# Reading a nanobody interface with a DUF4242 protein

The target is a DUF4242 domain-containing protein from Ramlibacter algicola, possibly just one domain of it. The site combines helical surfaces, loops and short stretches of strand.

Target sequence: MPRFVIERDIPHLGQWTPTDLQAASRTSCGVLQAMGPQVQWVHSYVTGDKMYCVYQAADEELVREHARRGGFPANAVNRILSVIDPTTAETQPA

Starting nanobody (VHH): QVQLQESGGGLVQPGGSLRLSCIASGRTDSIVQMGWFRQVPGKERTFVSGILLRIELTYYVNSVKGRFTISRDRAKNTVYLQMNSLKPEDTAVYYCAAEVFEDSLPYWGQGTQVTVSS

A model of the two together, with the target as the first chain:
Amino acid sequence: MPRFVIERDIPHLGQWTPTDLQAASRTSCGVLQAMGPQVQWVHSYVTGDKMYCVYQAADEELVREHARRGGFPANAVNRILSVIDPTTAETQPA
Amino acid sequence: QVQLQESGGGLVQPGGSLRLSCIASGRTDSIVQMGWFRQVPGKERTFVSGILLRIELTYYVNSVKGRFTISRDRAKNTVYLQMNSLKPEDTAVYYCAAEVFEDSLPYWGQGTQVTVSS
């Protein structure tokens, strides 16, 4: 199932309380429960003014529909083509 | 498209109160979040308060917590900023902003002047 990174511009996000984050998370989970298994939340990164969310979904439109139903911004949605890390720099002998 | 019109600014003494209003028109059913920013001459526009409209989650810059309250009237497509215990450092032009789902840039009002002085 494809994965997507969603950028959400939320001013002052980094100063949201744990209660605020819980309320937003509960809303997201409620929408996901209604939409079924073709869209799944993996995790999100909370920064100062922008949230980066990782979702698995059958297509990009499901990600946008989840955002629409939940009332969350979806300023950019990008399909994840690959993931690299320090082990990517390692070459195996033939 | 969305149009925003602010009102309610003015001159007030320290310790006083003002209520700003922002009326939205156009594609108002597509607005995801609204907020207030302010700008002092010679400086960049800074965040004051915001609201995620669907869940009515409100949030504030620390310097205004306990003094300012953002709220909305869904029937009038209006967002308010109740500003209490005003200080001279609250003097600025206050701008309403709205973010529409799937639009790349926010919409801005023209601003309303708030002046807090003796």
């Amino acid at each position: 199932m494809p994965r997507f990174v969603i950028e959400r511009d939320i001013p002052h996000l980094g100063q949201w309380t744990p209660t605020d984050l819980q309320a937003a998370s509960r809303t997201s989970c409620g929408v996901l429960q209604a939409m079924g298994p073709q869209v799944q939340w993996v995790h999100s990164y909370v920064t100062g003014d922008k949230m980066y969310c990782v979702y698995q979904a059958a297509d990009e439109e499901l990600v946008r529909e989840h955002a629409r139903r939940g009332g969350f911004p979806a300023n950019a949605v990008n399909r994840i083509l690959s993931v690299i890390d320090p082990t990517t720099a390692e070459t195996q002998p033939a | 498209q969305v149009q925003l019109q602010e009102s309610g600014g003015g001159l007030v003494q320290p310790g006083g109160s003002l209520r700003l209003s922002c009326i939205a028109s156009g594609r108002t059913d597509s607005i995801v979040q609204m907020g207030w920013f302010r700008q002092v001459p010679g400086k960049e526009r800074t965040f004051v308060s915001g609201i995620l409209l669907r869940i009515e989650l409100t949030y504030y810059v620390n310097s205004v917590k306990g003094r300012f309250t953002i709220s909305r009237d869904r029937a009038k497509n209006t967002v308010y900023l109740q500003m209490n215990s005003l200080k001279p450092e609250d003097t600025a032009v206050y701008y309403c902003a709205a973010e529409v789902f799937e639009d790349s840039l926010p919409y801005w009002g023209q601003g309303t002047q708030v002046t807090v002085s003796s």

Every verdict on binding comes from a predicted interface, so structures and outcomes alike are computed rather than measured. Numbering runs sequentially along each chain, without an antibody scheme.

The binder's CDR2 loop lies against target Trp16, Thr27 and Arg69 to Gly71, while CDR3 reaches target Arg64, Arg68 and Asn75. CDR1 meets target Asp9, Phe72 and Pro73, and the framework covers target Pro11 and His12. Each variant changes the binder and is compared with the incumbent, the best design so far, from which it is made.

## CDR2 and the base of CDR3

Q: Binder Tyr59 rests on target Ile10 and Trp16, while binder Glu99 hydrogen-bonds to target Asn75 near the like-charged Asp9. What do Tyr59Ile and Glu99Pro do together?

A: The modelled interaction gets much weaker, and no reliable pose emerges. Losing an aromatic ring or constraining CDR3 with proline could each be responsible.

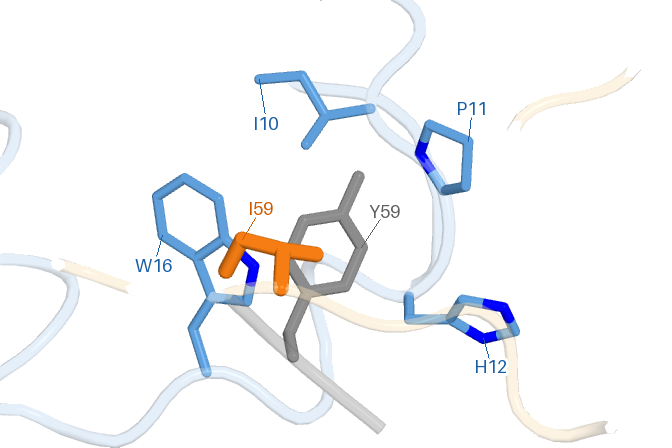
Tyr59Ile is shown with the old side chain gray, the new one orange, and target Ile10, Pro11, His12 and Trp16 blue. Here and below, any dashes link polar atoms that lie close in one sampled model; the description keeps to bonds found in a majority of the models.

Q: Binder Leu52 touches target Trp16. How does Leu52Ile fare?

A: It is computed to be unfavorable. Ile52 still touches Trp16, and binder Val32 gains target Gly71, so the contacts do not explain the decline. Branching nearer the backbone may fit less comfortably.

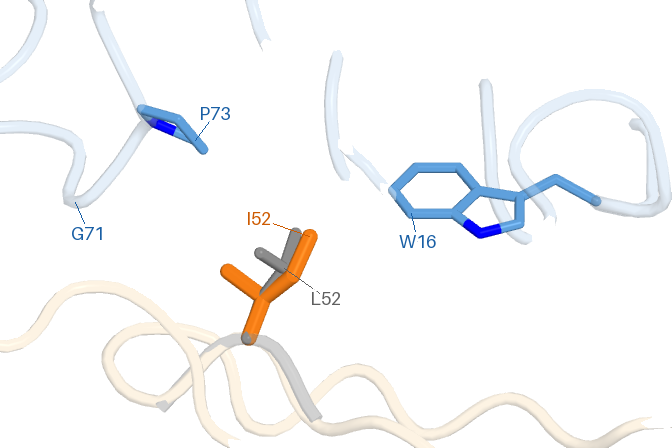
Leu52Ile appears beside target Trp16, Gly71 and Pro73.

Q: Binder Ile55 sits against target Thr27. What follows from Ile55Val?

A: This variant is less likely to bind, by the model. Valine is one carbon smaller but still reaches Thr27, and binder Val32 again gains target Gly71. The contacts offer no clear cause.

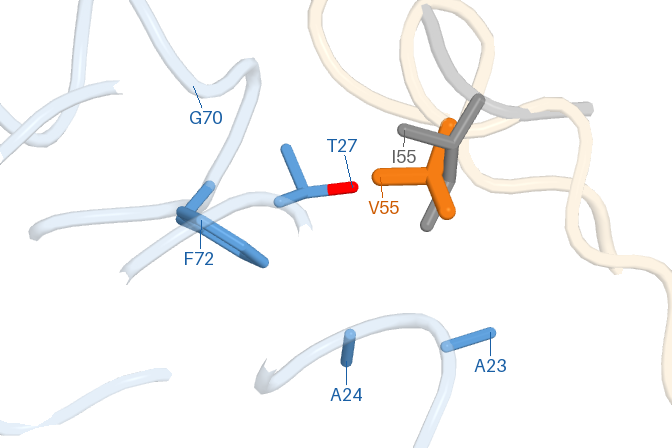
Ile55Val is shown with target Ala23, Ala24, Thr27 and Phe72.

Q: Binder Leu52 meets target Trp16, and binder Arg54 lies along target Arg69 to Gly71, hydrogen-bonding to the Arg69 backbone. What about Leu52Glu with Arg54Ser?

A: The pair is strongly disfavored by the calculation, which cannot place the binder with confidence. A carboxylate probably suits the tryptophan surface poorly, and serine may be too short to replace arginine.

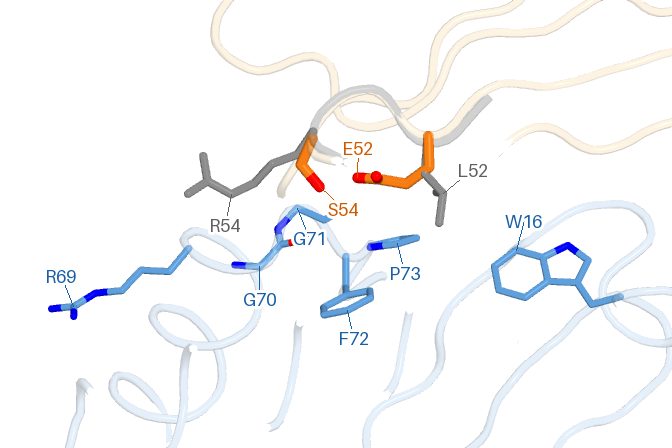
Leu52Glu and Arg54Ser are laid onto the earlier design's pose, near target Trp16 and Arg69 to Pro73.

Q: Binder Glu99 bonds to target Asn75 and lies close to the acidic target Asp9. How does Glu99Arg compare?

A: The modelled interaction gets weaker. Arg99 forms a salt bridge with Asp9, and binder Val32 gains target Gly71, but the Asn75 bond disappears. That loss, or arginine's bulk, may outweigh the charge pairing. The starting design remains the incumbent.

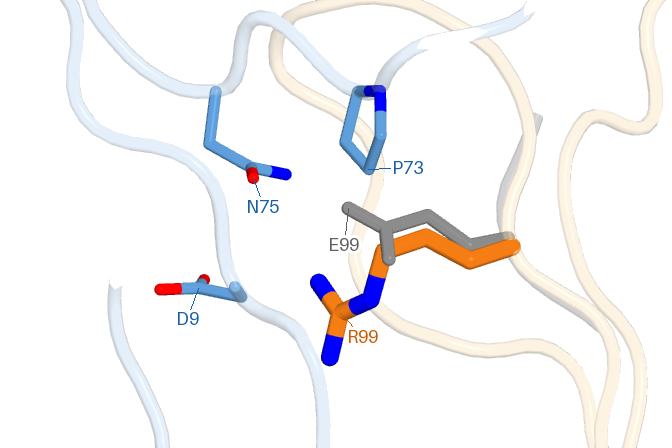
Glu99Arg is drawn with target Asp9, Pro73 and Asn75.

## The margins of CDR1 and CDR3

Q: Binder Ser30 and Ser104 make no lasting contact with the target. What is the effect of Ser30Asp with Ser104Lys?

A: The pair is computed to be favorable, and both changes enter the incumbent. Neither new residue touches the target steadily. Target Pro11 gains binder Tyr59 as a neighbor and loses binder Phe37, which hardly explains the result. An indirect effect on loop shape is possible.

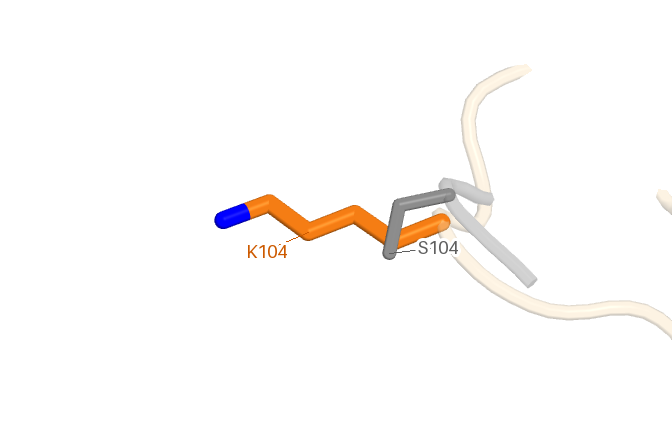
Ser104Lys is shown with no target residue near enough to draw.

## Packing around target Trp16 and the helices

Q: Binder Leu52 leans on target Trp16. What does Leu52Phe do?

A: The variant is far less likely to bind, by the model. Phe52 reaches target Ile10 and Pro73 as well as Trp16, and binder Glu99 gains Pro73. However, binder Phe101 loses target Arg64, and binder Glu102 loses its salt bridge to target Arg68. The larger ring may shift how the whole binder sits.

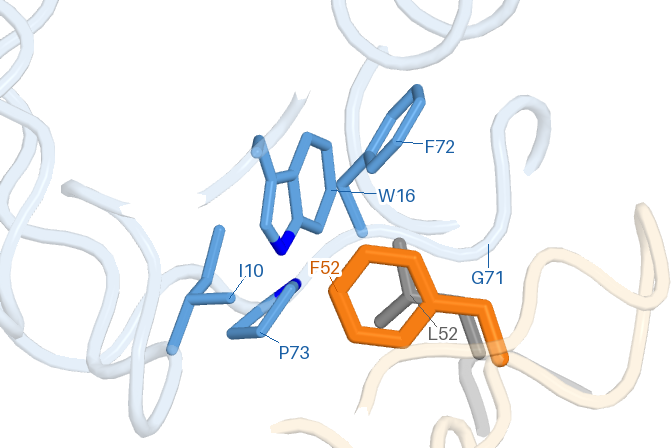
Leu52Phe appears among target Ile10, Trp16, Phe72 and Pro73.

Q: In this incumbent, binder Ile55 touches target Ala24 and Thr27. How does Ile55Val fare here?

A: The modelled interaction is about the same, and the incumbent stays. Val55 touches target Thr27 and Phe72, while binder Arg54 loses its packing against target Arg69 and binder Glu102 its bridge to target Arg68. The cost of this change apparently depends on the surrounding sequence.

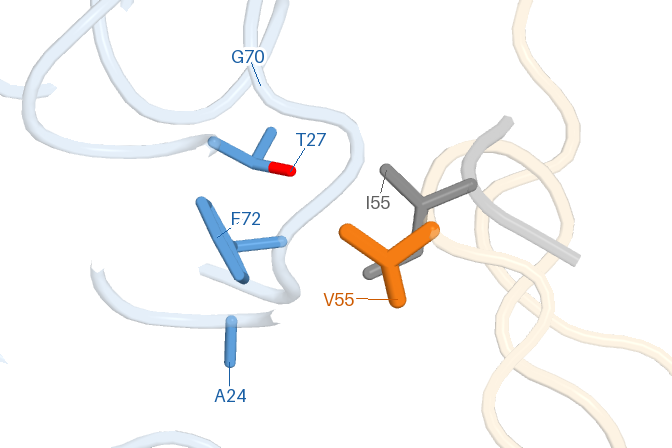
Ile55Val is drawn with target Ala24, Thr27, Gly70 and Phe72.

Q: Binder Tyr59 contacts target Ile10, Pro11 and Trp16, and binder Phe101 contacts target Arg64, Ala67 and Arg68. What happens with Tyr59Trp and Phe101Ile?

A: The calculation favors the pair, and both are carried forward. Trp59 covers target Ile10, His12 and Trp16 and hydrogen-bonds to the Pro11 backbone. Ile101 keeps Ala67 and Arg68 and makes a backbone-to-backbone hydrogen bond with target Ala74.

Elsewhere, binder Val32 gains target Gly71, binder Phe37 regains target Pro11, and the backbone of binder Asp103 bonds to target Asn75. Tryptophan offers a broad ring with a hydrogen-bond donor, and isoleucine may let CDR3 settle closer, but neither can be credited alone.

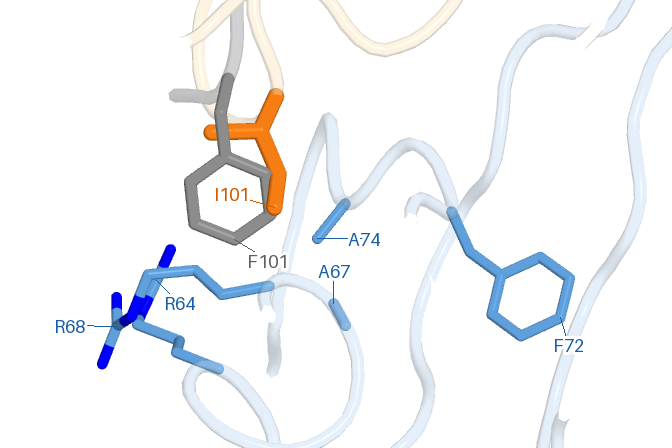
Phe101Ile is shown against target Arg64, Ala67, Arg68 and Ala74.

## Side chains along CDR2 and CDR3

Q: Binder Arg54 follows target Arg69 to Gly71 and bonds to the Arg69 backbone. What comes of Arg54Lys?

A: It is computed to be roughly neutral and is not kept. Lys54 retains the bond and touches Arg69 and Gly71, while binder Val61 loses target His12. Another long, positive side chain seems able to do the same job.

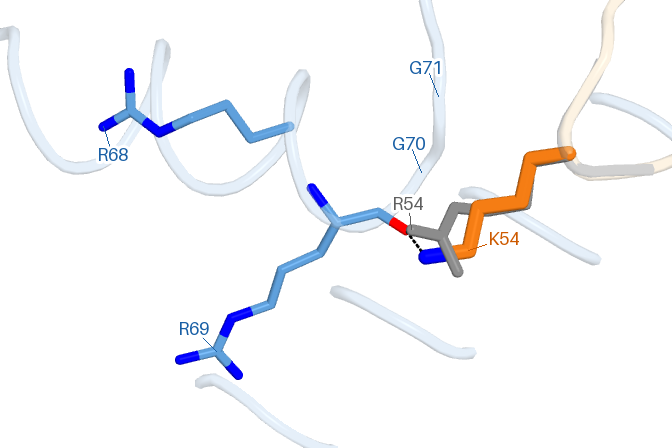
Arg54Lys appears beside target Arg68 to Gly71.

Q: Binder Leu52 now touches target Trp16 and Phe72, and binder Leu57 touches target Trp16 and Asp20. How do Leu52Asp and Leu57Glu perform?

A: The modelled interaction gets far weaker, leaving no trustworthy pose. Burying charges against aromatic rings is probably costly, and Glu57 may also repel Asp20.

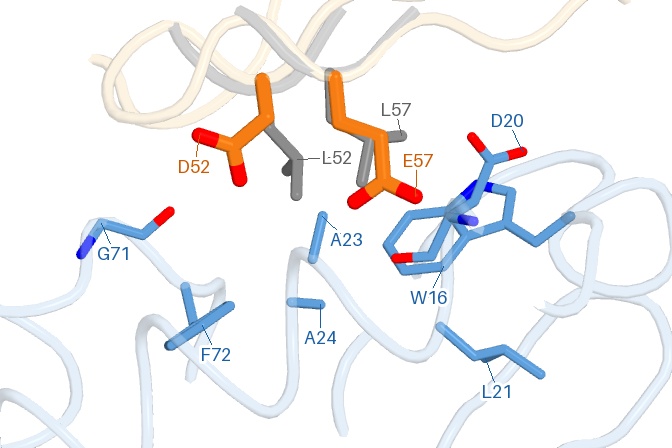
Leu52Asp and Leu57Glu are laid onto the earlier design's pose, near target Trp16, Asp20 and Phe72.

Q: Binder Asp103 bonds through its backbone to target Asn75. What does Asp103Glu do?

A: Predicted binding is essentially unchanged, so Asp103 stays. Glu103 keeps the bond, as expected for a backbone contact, although binder Ile101 loses its bond to target Ala74.

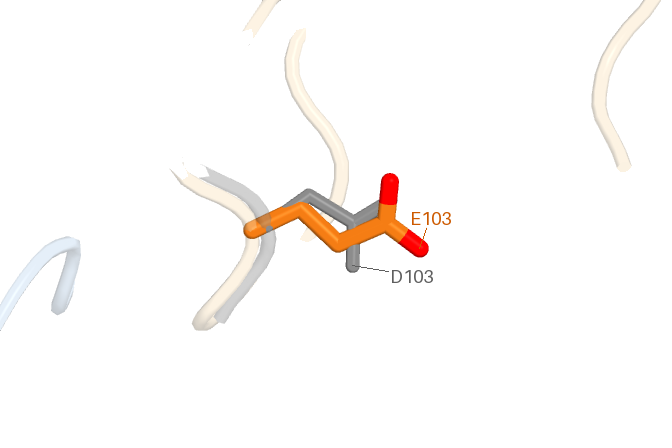
Asp103Glu is shown with no target residue near enough to draw.

Q: With binder Leu52 against target Trp16 and Phe72, what does Leu52Lys do alone?

A: It is strongly disfavored by the calculation, and the binder's placement becomes uncertain. Taken with the earlier variants, this suggests that the position needs both leucine's nonpolar character and its shape.

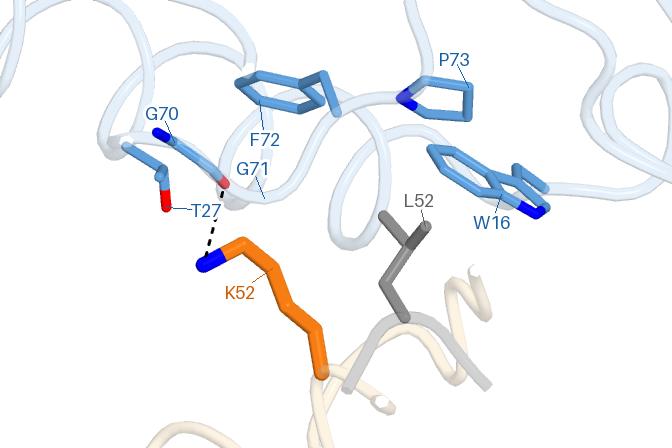
Leu52Lys is drawn with target Trp16, Thr27 and Gly70 to Pro73.

Q: Binder Leu52 meets target Trp16 and Phe72, and binder Ile55 meets target Thr27. What about Leu52Lys with Ile55Trp?

A: This variant is much less likely to bind, by the model, and has no dependable pose. Lys52 does similar damage alone, so the effect of Trp55 is unknown.

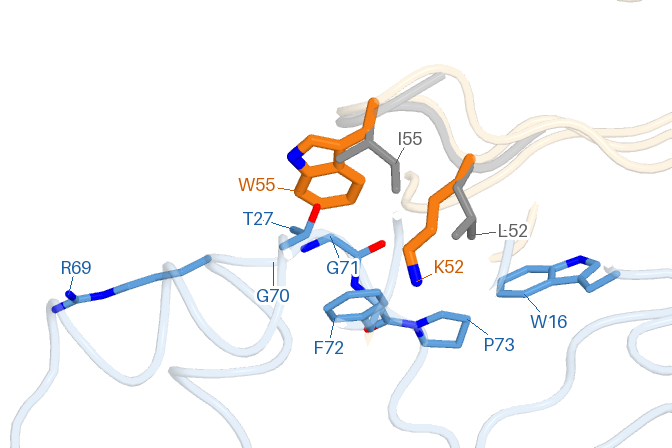
Leu52Lys and Ile55Trp are laid onto the earlier design's pose, near target Trp16, Thr27 and Phe72.

Q: Binder Arg54 bonds to the target Arg69 backbone, and binder Glu102 forms salt bridges with target Arg64 and Arg68. How do Arg54Asp and Glu102Asp fare?

A: They are computed to be highly unfavorable, with no convincing pose. Asp54 lacks arginine's reach and hydrogen-bond donors, and Asp102 may fall short of the target arginines. Either could matter.

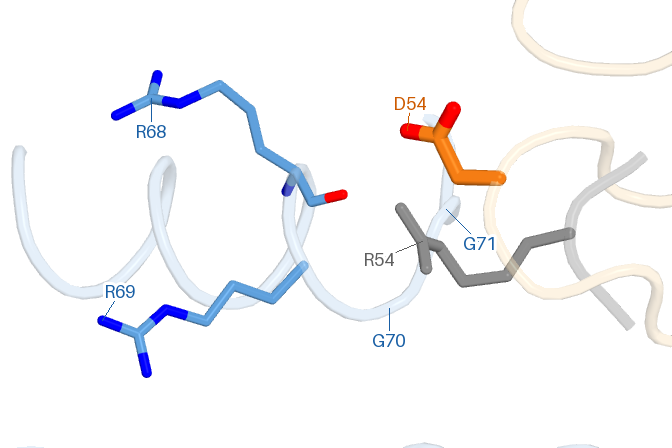
Arg54Asp appears beside target Arg68 to Gly71.

Q: Binder Glu99 now only grazes target Asp9, Pro11 and Asn75. What follows from Glu99Gln?

A: The modelled interaction gets stronger, making this the incumbent. Gln99 hydrogen-bonds to Asn75. The neutral amide probably avoids repelling Asp9 while making the bond that arginine loses.

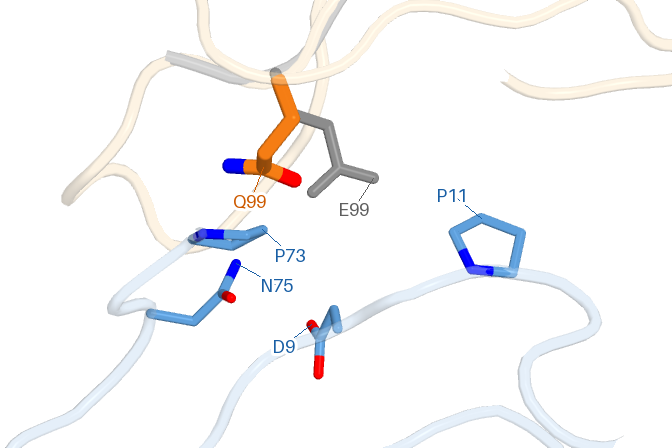
Glu99Gln is shown with target Asp9, Pro11, Pro73 and Asn75.

Q: Binder Arg54 bonds to the target Arg69 backbone, and binder Glu102 pairs with target Arg64 and Arg68. What do Arg54Lys and Glu102Asn do?

A: The calculation finds little difference, and neither is kept. Lys54 touches target Arg69 and Gly71 without the bond, while Asn102 touches and hydrogen-bonds to Arg64. The salt bridges appear replaceable.

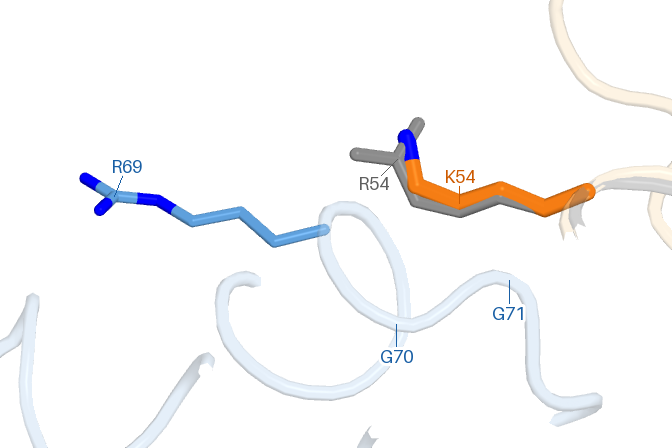
Arg54Lys is drawn with target Arg69, Gly70 and Gly71.

## The whole interface

The best design carries Ser30Asp, Tyr59Trp, Glu99Gln, Phe101Ile and Ser104Lys. Its predicted interface is confident, and the calculation strongly favors it over the start.

Final nanobody: QVQLQESGGGLVQPGGSLRLSCIASGRTDDIVQMGWFRQVPGKERTFVSGILLRIELTWYVNSVKGRFTISRDRAKNTVYLQMNSLKPEDTAVYYCAAQVIEDKLPYWGQGTQVTVSS

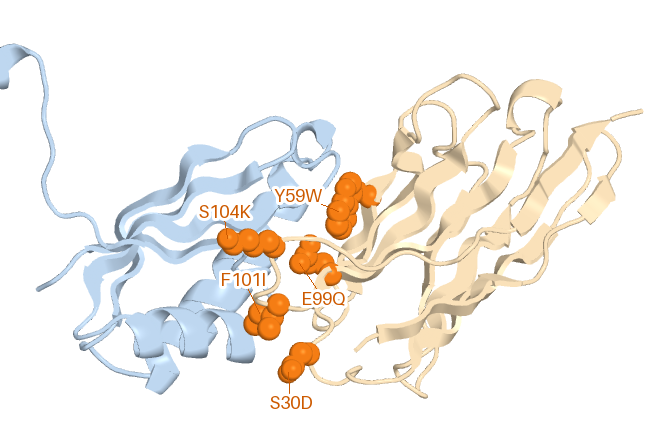
The final complex shows the target in pale blue, the binder in pale orange and the changed side chains as orange spheres.

The predictions favor a nonpolar center, with binder Leu52, Leu57 and Trp59 around target Trp16 and binder Ile55 on target Thr27. Binder Val32 covers target Gly71 to Pro73, and framework Phe37, Phe47 and Val61 cover target Pro11 and His12, though these positions are never varied.

Around that center, the predictions favor a long positive side chain at binder position 54, a neutral amide at 99 and a polar partner for target Arg64 at 102. Binder Trp59 with Ile101, and Asp30 with Lys104, are supported only as pairs. The predictions argue against charge, a bulky ring or altered branching at 52, arginine at 99, and the tested pairs that place serine or aspartate at 54 or proline at 99.